Editing a nanobody against a PadR-like transcriptional regulator

The nanobody covers a mixed surface of helix, loop and strand on its target, a PadR-like family transcriptional regulator from Bacillales. This surface offers exposed aromatic rings, accessible backbone and a cluster of positive charges. All structures here are models, and every effect on binding is a prediction drawn from them rather than a measurement.

Target sequence: MKQIEQLTDSVFYIMAALSNPRHGYAVMALIEETTKGTVNIGPASMYTIIKKLLQQELIYLYDDSDSRRKTYLLTQKGREVLREDIERRKVMIQLAENGLKEEQE

Starting nanobody: QVKLEESGGGLVQAGGSLRLSCAASGSTSDIDFMGWFRQAPGKEREFVADIVIDDGKTYYADSVKGRFTIYRDNYKNTVYLQMNSLKPEDTAVYYCNAIDEPNLEFYWGQGTQVTVSS

Backbone model:
Amino acid sequence: MKQIEQLTDSVFYIMAALSNPRHGYAVMALIEETTKGTVNIGPASMYTIIKKLLQQELIYLYDDSDSRRKTYLLTQKGREVLREDIERRKVMIQLAENGLKEEQE
Amino acid sequence: QVKLEESGGGLVQAGGSLRLSCAASGSTSDIDFMGWFRQAPGKEREFVADIVIDDGKTYYADSVKGRFTIYRDNYKNTVYLQMNSLKPEDTAVYYCNAIDEPNLEFYWGQGTQVTVSS
């Protein structure tokens, strides 16, 4: 089960944002800023994914001392899953770049 | 505890408009986000629109962008969904949703039926 499924773009962005400790508002803001507004993950979608990632032990509550704000972080398992999907995407990018480069020659 | 009550659903012809309302009561100061989902017969419940209560920032599903507008009443703990240019595929039960972010608590209303005839 674990290594068979590819990450959706939304899950990929959220896991990438949680490679460092962040609360939910910061995750949404980082994704919007990084993608210059082309990707907007709203609260309901984002917290649905957060709950799933917690259940799958891909992230954990890093800091819950602030009752108003919870901070999440990738687990070691979550980092491994993210790294595998990064490699998958690098292959996709390399194929496309090589093809476009050959066409120009 | 948060209680959500939807209203404003009904039957409307294609191209028409409706405004849904969702009034929140109870521990409403704990609510960070409110929004709308919908469920057509035989389908899974799907996201429609969200609003961040504190700053008013909005998010929409691609299928409703430009046609639907979510907004809030500053004084009444009420969120609205203005639905314009309605299509038969918008026919569904619309559910209000509220989220208490620190506790990851999702609250749901009872739903209000929207039927768009062709």

Residues are numbered sequentially along each chain, not by an antibody convention. The binder's CDR1 and CDR2 meet target Y25, M28, E32 and the N40 to A44 stretch, while CDR3 reaches target A44, Y47, K51 and R68. Each step edits the template, meaning the best design so far, and is compared with it. Edited positions always belong to the binder.

Step 1. F33->V/D50->L/L104->D edits all three CDRs. F33 lies against target Y25, M28, P43 and Y47; D50 touches P43 and hydrogen bonds to the A44 backbone; L104 rests on Y47 and K51. The combination is expected to reduce affinity, and the template stays. The pose shifts, leaving V33 and L50 touching only target Y25. D104 forms a salt bridge with target K51, but binder K57 loses its own with target E32. New charge pairing probably cannot repay the lost packing and backbone bond.

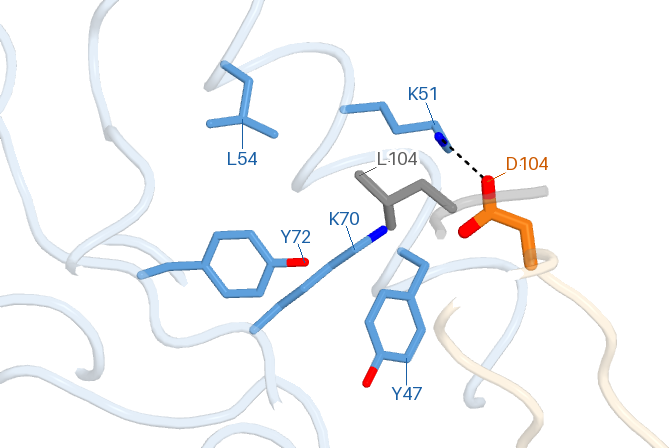
L104->D beside target Y47, K51 and K70, with the old side chain gray, the new one orange and target residues blue. Here and below, any dashes link polar atoms that lie close in one sampled model; a bond that most other predictions lack is treated as absent in the text.

Step 2. F33->Y/P102->G adds a hydroxyl to the CDR1 ring among target Y25, M28, P43 and Y47, and removes a CDR3 proline that touches R68. This pair is predicted to stabilize the complex and becomes the template. Y33 keeps target M28, P43 and Y47, while the G102 backbone hydrogen bonds to K70. Binder D32 also gains a salt bridge with target R68, and binder D55 a hydrogen bond to target Y25. Glycine has the backbone NH and flexibility that proline lacks, which may help CDR3 fit, though the two edits share the credit.

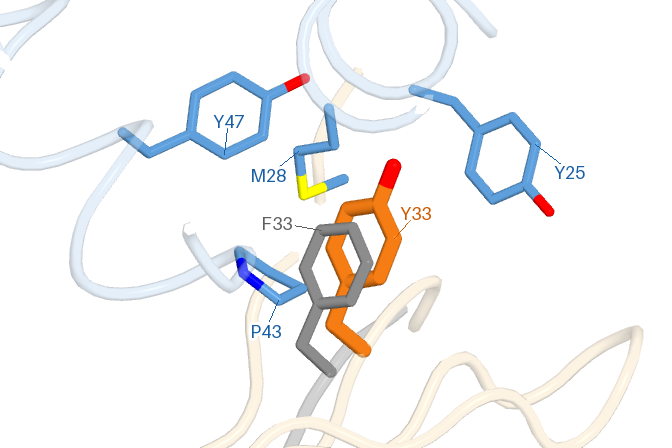
F33->Y among target Y25, M28, P43 and Y47.

Step 3. L104->K replaces the CDR3 leucine lying against target Y47 and K51. A large loss of affinity is expected, so leucine stays. The variant has no reliable modeled placement. A likely reason is that lysine trades a branched hydrophobic group for a positive charge close to target K51.

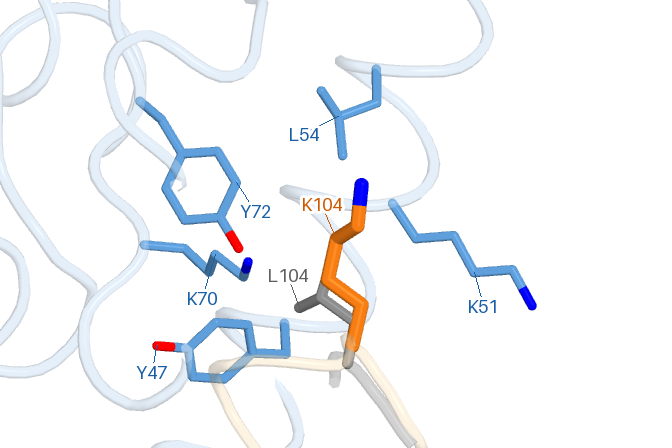
L104->K near target Y47, K51 and K70.

Step 4. In Y59->M/N97->R/I99->V, the CDR2 tyrosine spans target N40 through P43, N97 grazes A44, and I99 contacts A44 and Y47. The edits are predicted to destabilize the complex severely and are dropped. With no dependable pose, the cause is uncertain: losing a broad ring, crowding A44 with arginine and shortening residue 99 could each contribute.

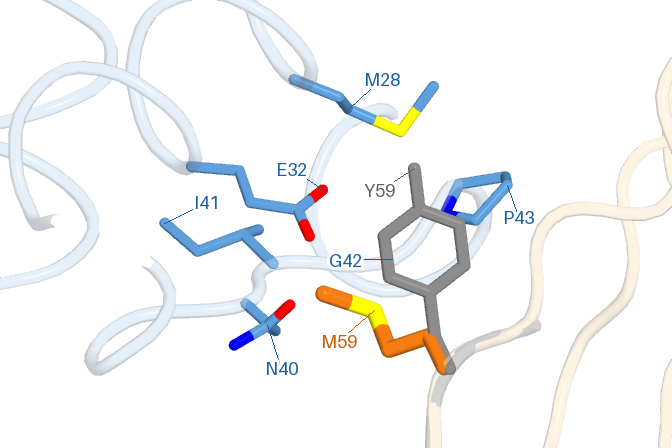
Y59->M near target E32 and N40 through P43, with the variant laid onto the template's pose.

Step 5. G102->W/F106->D alters two CDR3 residues, the glycine whose backbone bonds to target K70 and the phenylalanine against Y47 and K51. Affinity is expected to fall, and the template is retained. W102 keeps the backbone bond and adds packing against target R69 and K70, but D106 loses K51. Binder Y33 loses its contact with target Y47, and binder E101 its hydrogen bond to that residue. Poorer coverage of Y47 and K51 may outweigh what tryptophan adds.

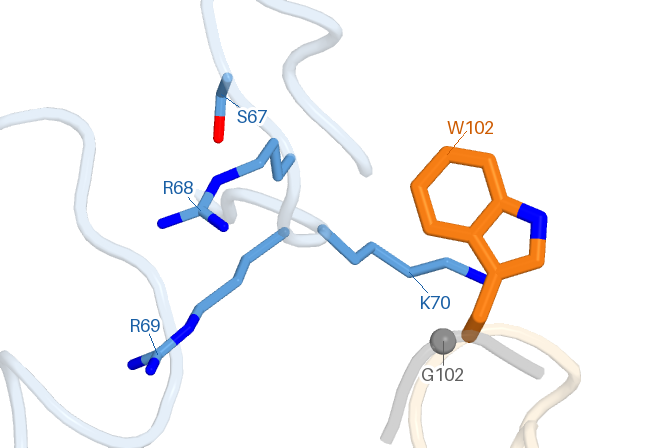
G102->W beside the target loop from S67 to K70.

Step 6. Y33->A/I99->V/G102->S changes the ring against target M28, P43 and Y47, the isoleucine against A44 and Y47, and the glycine bonded to K70. The complex is predicted to be greatly destabilized, and none of the edits is kept. No trustworthy pose emerges. Shrinking residues 33 and 99 together plausibly leaves a gap beside target Y47, although serine's part is unknown.

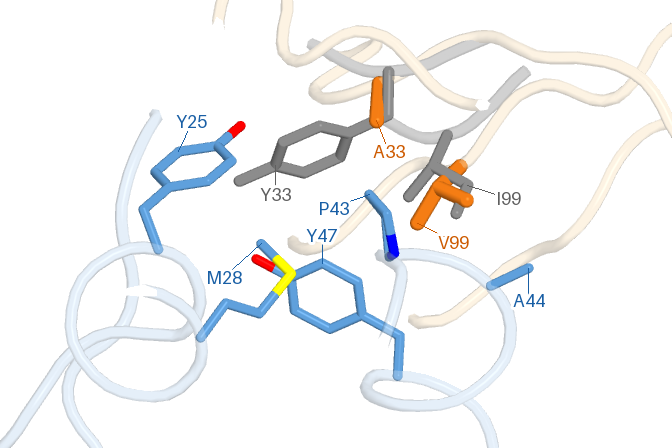
Y33->A and I99->V near target M28, P43, A44 and Y47.

Step 7. Y33->W/D55->Y enlarges the ring touching target M28, P43 and Y47 and replaces the CDR2 aspartate that hydrogen bonds to Y25. These edits are expected to reduce affinity sharply and are discarded. W33 keeps the old contacts and reaches target Y25, while Y55 finds no consistent partner. Binder Y59 loses target N40 and I41, and G102 loses its bond to K70. The added bulk may disturb the fit at both ends of the interface, but neither edit can be singled out.

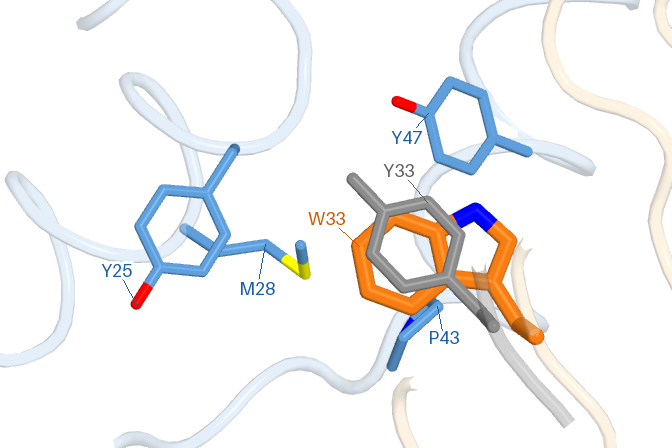
Y33->W among target Y25, M28, P43 and Y47.

Step 8. I99->Y puts an aromatic ring in place of the CDR3 isoleucine touching target A44 and Y47. It is expected to enhance affinity and is carried forward. Y99 lies against target Y47 and K51, where its flat face suits both a neighboring ring and the hydrocarbon stem of lysine. Binder Y33 and D50 gain packing with target A44, and binder V52 with P43. This closer fit apparently outweighs the loss of the bond from binder D55 to target Y25 and of the contact from binder L104 to target Y47.

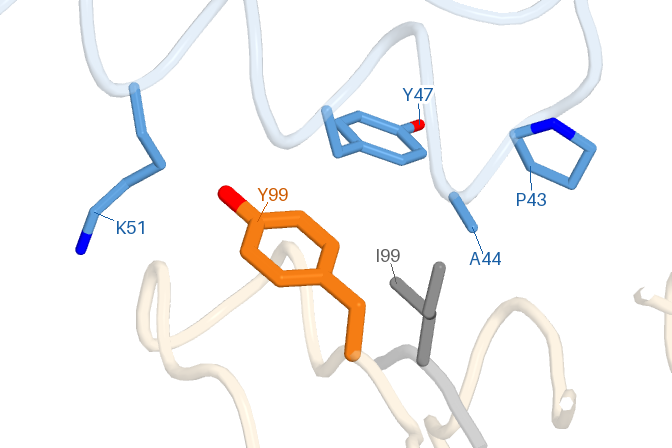
I99->Y near target P43, A44, Y47 and K51.

Step 9. D50->S/Y59->G/F106->Y edits three well-connected residues. D50 touches target P43 and A44 and bonds to the A44 backbone. Y59 now covers M28 and N40 through P43 and hydrogen bonds to E32, while F106 meets Y47, T48 and K51. Strong destabilization of the complex is predicted, and the template stands. The binder cannot be placed with confidence. Stripping away the Y59 side chain is a plausible cause, but the other edits may be enough without it.

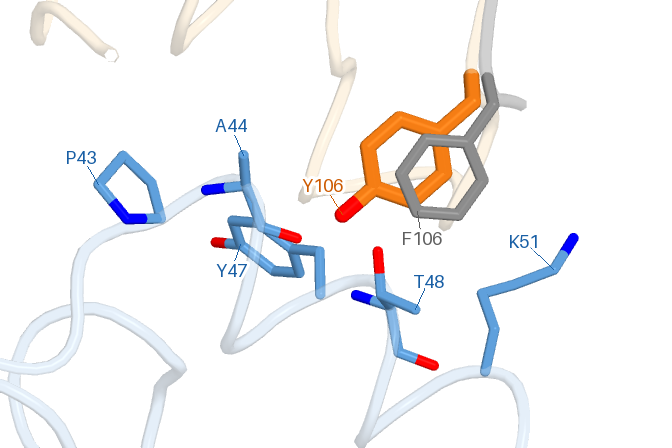
F106->Y near target Y47, T48 and K51, with the variant laid onto the template's pose.

Step 10. D50->T/F106->Y changes the aspartate bonded to the target A44 backbone and the ring against Y47, T48 and K51. This pair is expected to reduce affinity drastically and is set aside. The pose is again unreliable, even with Y59 intact. Threonine may be unable to replace the carboxylate's hydrogen bond, or the hydroxyl of Y106 may not fit; steps 9 and 10 do not separate these possibilities.

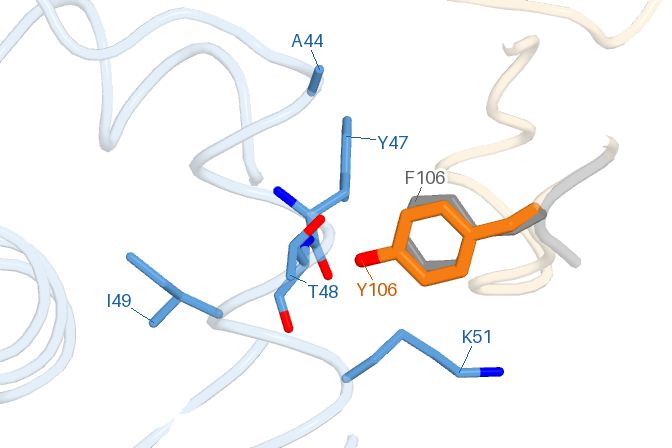
F106->Y beside target A44, Y47, T48 and K51, with the variant laid onto the template's pose.

Step 11. D30->R/I53->L/N103->E reverses a CDR1 charge that forms a salt bridge with target R68, and edits CDR2 and CDR3 residues that have no lasting target contact. Together they are predicted to stabilize the complex, giving a new template. R30 hydrogen bonds to the target S67 backbone despite lying near the like charge of R68, and binder G102 gains a backbone-to-backbone bond with R68. L53 and E103 still lack steady contacts. Better bonding to the loop's backbone may compensate for the lost salt bridge, though no edit is tested alone.

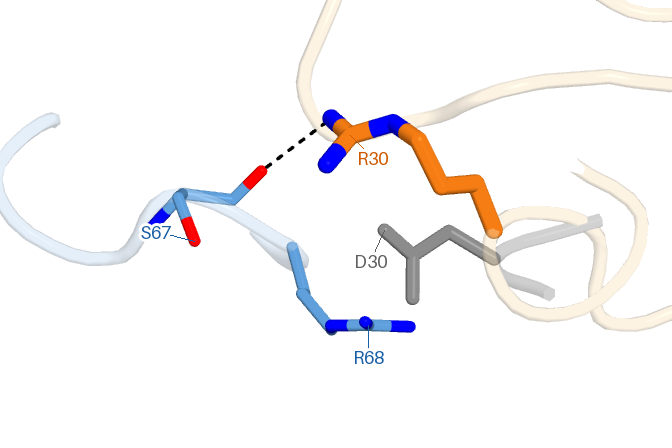
D30->R beside target S67 and R68.

Step 12. S29->T adds a methyl group to a CDR1 residue whose backbone hydrogen bonds to target R68. The edit is expected to reduce affinity, so serine remains. T29 keeps that bond, but binder R30 moves away from target R68 and G102 loses its backbone bond there. A small rearrangement at this loop may account for the result.

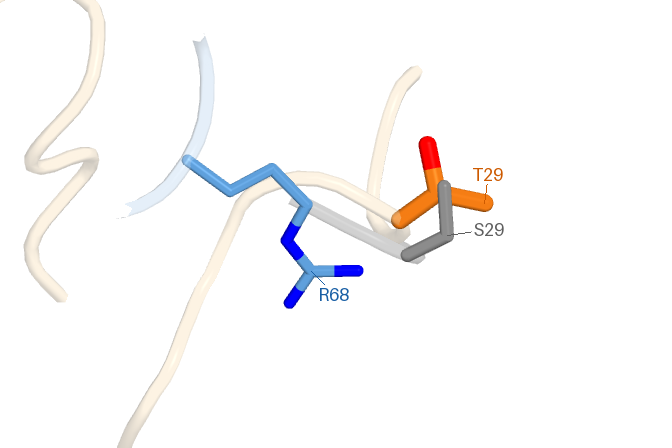
S29->T beside target R68.

Step 13. Y99->I restores the original isoleucine in place of the ring against target Y47 and K51. The reversal is predicted to destabilize the complex, and tyrosine is kept. I99 returns to target A44, and binder L104 settles against Y47 and K51. However, binder Y33 and D50 lose their packing with A44, and V52 loses P43. This mirrors step 8 and suggests that tyrosine helps its neighbors fit as well as making its own contacts.

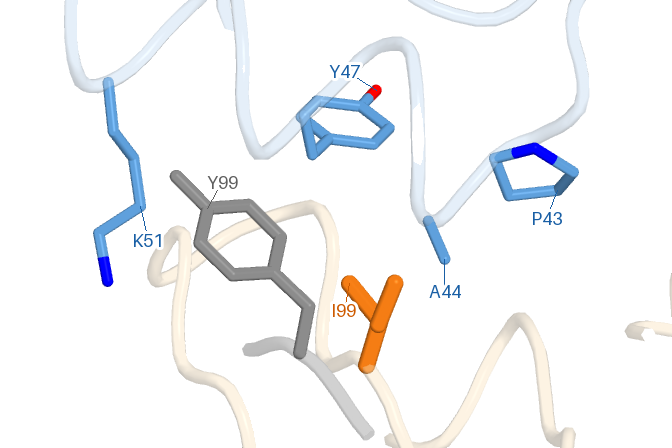
Y99->I near target P43, A44, Y47 and K51.

Step 14. S29->Y/Y59->K/E101->I replaces the serine bonded to target R68, the tyrosine covering M28, E32 and N40 through P43, and a CDR3 glutamate. That glutamate hydrogen bonds to target Y47 and Y72 and also lies against R69 and K70. Much lower affinity is expected, and the template is unchanged. Modeling yields no credible pose. Isoleucine cannot make the carboxylate's bonds and lysine lacks a flat ring, so either could contribute, as could the bulk of Y29.

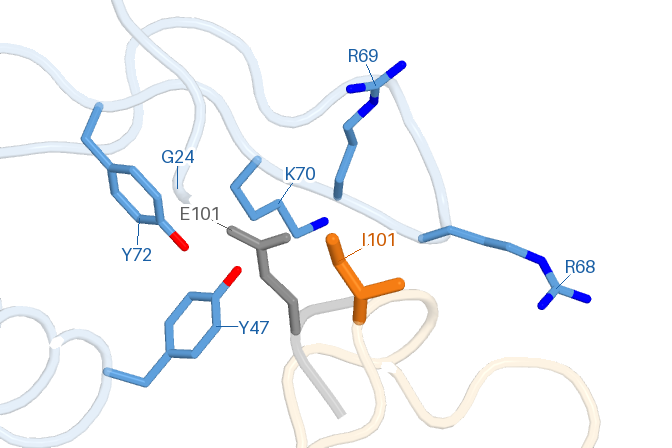
E101->I near target Y47, R69, K70 and Y72, with the variant laid onto the template's pose.

Step 15. S29->V puts a small hydrophobic side chain on the residue whose backbone bonds to target R68. Predicted affinity is essentially unchanged, and the template keeps serine. V29 preserves the bond, which needs no side-chain hydroxyl. Since valine and threonine are similar in shape, branching alone cannot explain step 12, and the contacts do not reveal why the two behave differently.

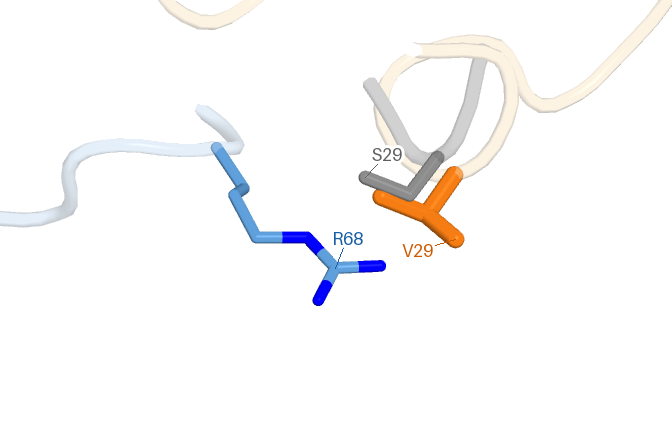
S29->V beside target R68.

Step 16. Y59->R/E101->D/L104->Q replaces the ring along target N40 through P43, shortens the glutamate bonded to Y47 and Y72, and changes the leucine whose backbone now bonds to K51. The set is predicted to destabilize the complex profoundly and is not adopted. No convincing pose is found. Aspartate may be too short to reach both target tyrosines, but the loss of the Y59 ring and the added polarity at 104 confound that reading.

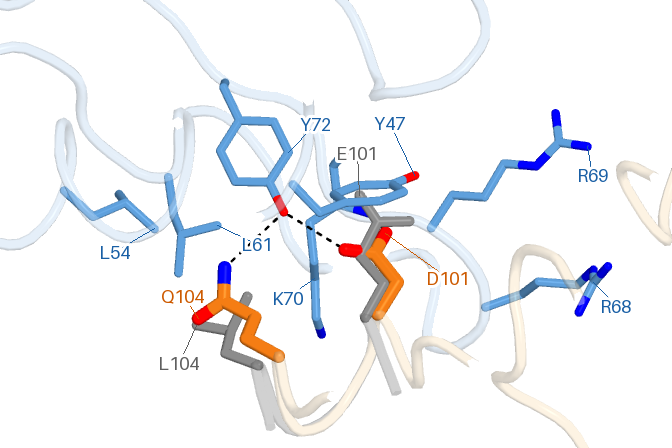
E101->D and L104->Q near target Y47, R69, K70 and Y72.

The best design is the template from step 11, which carries D30->R/F33->Y/I53->L/I99->Y/P102->G/N103->E. Its interface is modeled with confidence, and it is expected to have much higher affinity than the starting nanobody.

Final nanobody: QVKLEESGGGLVQAGGSLRLSCAASGSTSRIDYMGWFRQAPGKEREFVADIVLDDGKTYYADSVKGRFTIYRDNYKNTVYLQMNSLKPEDTAVYYCNAYDEGELEFYWGQGTQVTVSS

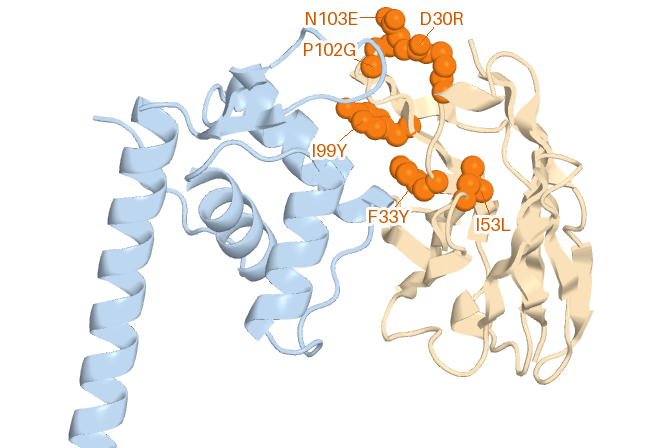
The whole final complex, with the target pale blue, the binder pale orange and the side chains that differ from the start as orange spheres.

The predictions favor a binder that surrounds target P43, A44, Y47 and K51 with well-fitted aromatic rings. Tyrosine at binder position 99 has the clearest support, being tested alone in both directions, and is accompanied by Y33 and F106. Binder Y59 covers target N40 through P43, D50 bonds to the A44 backbone, and the long carboxylate of E101 links Y47 and Y72. These three appear worth preserving, although they are only ever edited alongside other positions.

At the target's S67 to K70 loop, the models favor backbone hydrogen bonds, with a flexible glycine at binder 102 and serine or valine at 29; matching charges alone is an unreliable guide there. They disfavor lysine at 104 and threonine at 29, as well as combinations that remove the interface rings, pair tryptophan at 33 with tyrosine at 55, or replace the carboxylates at 50 and 101.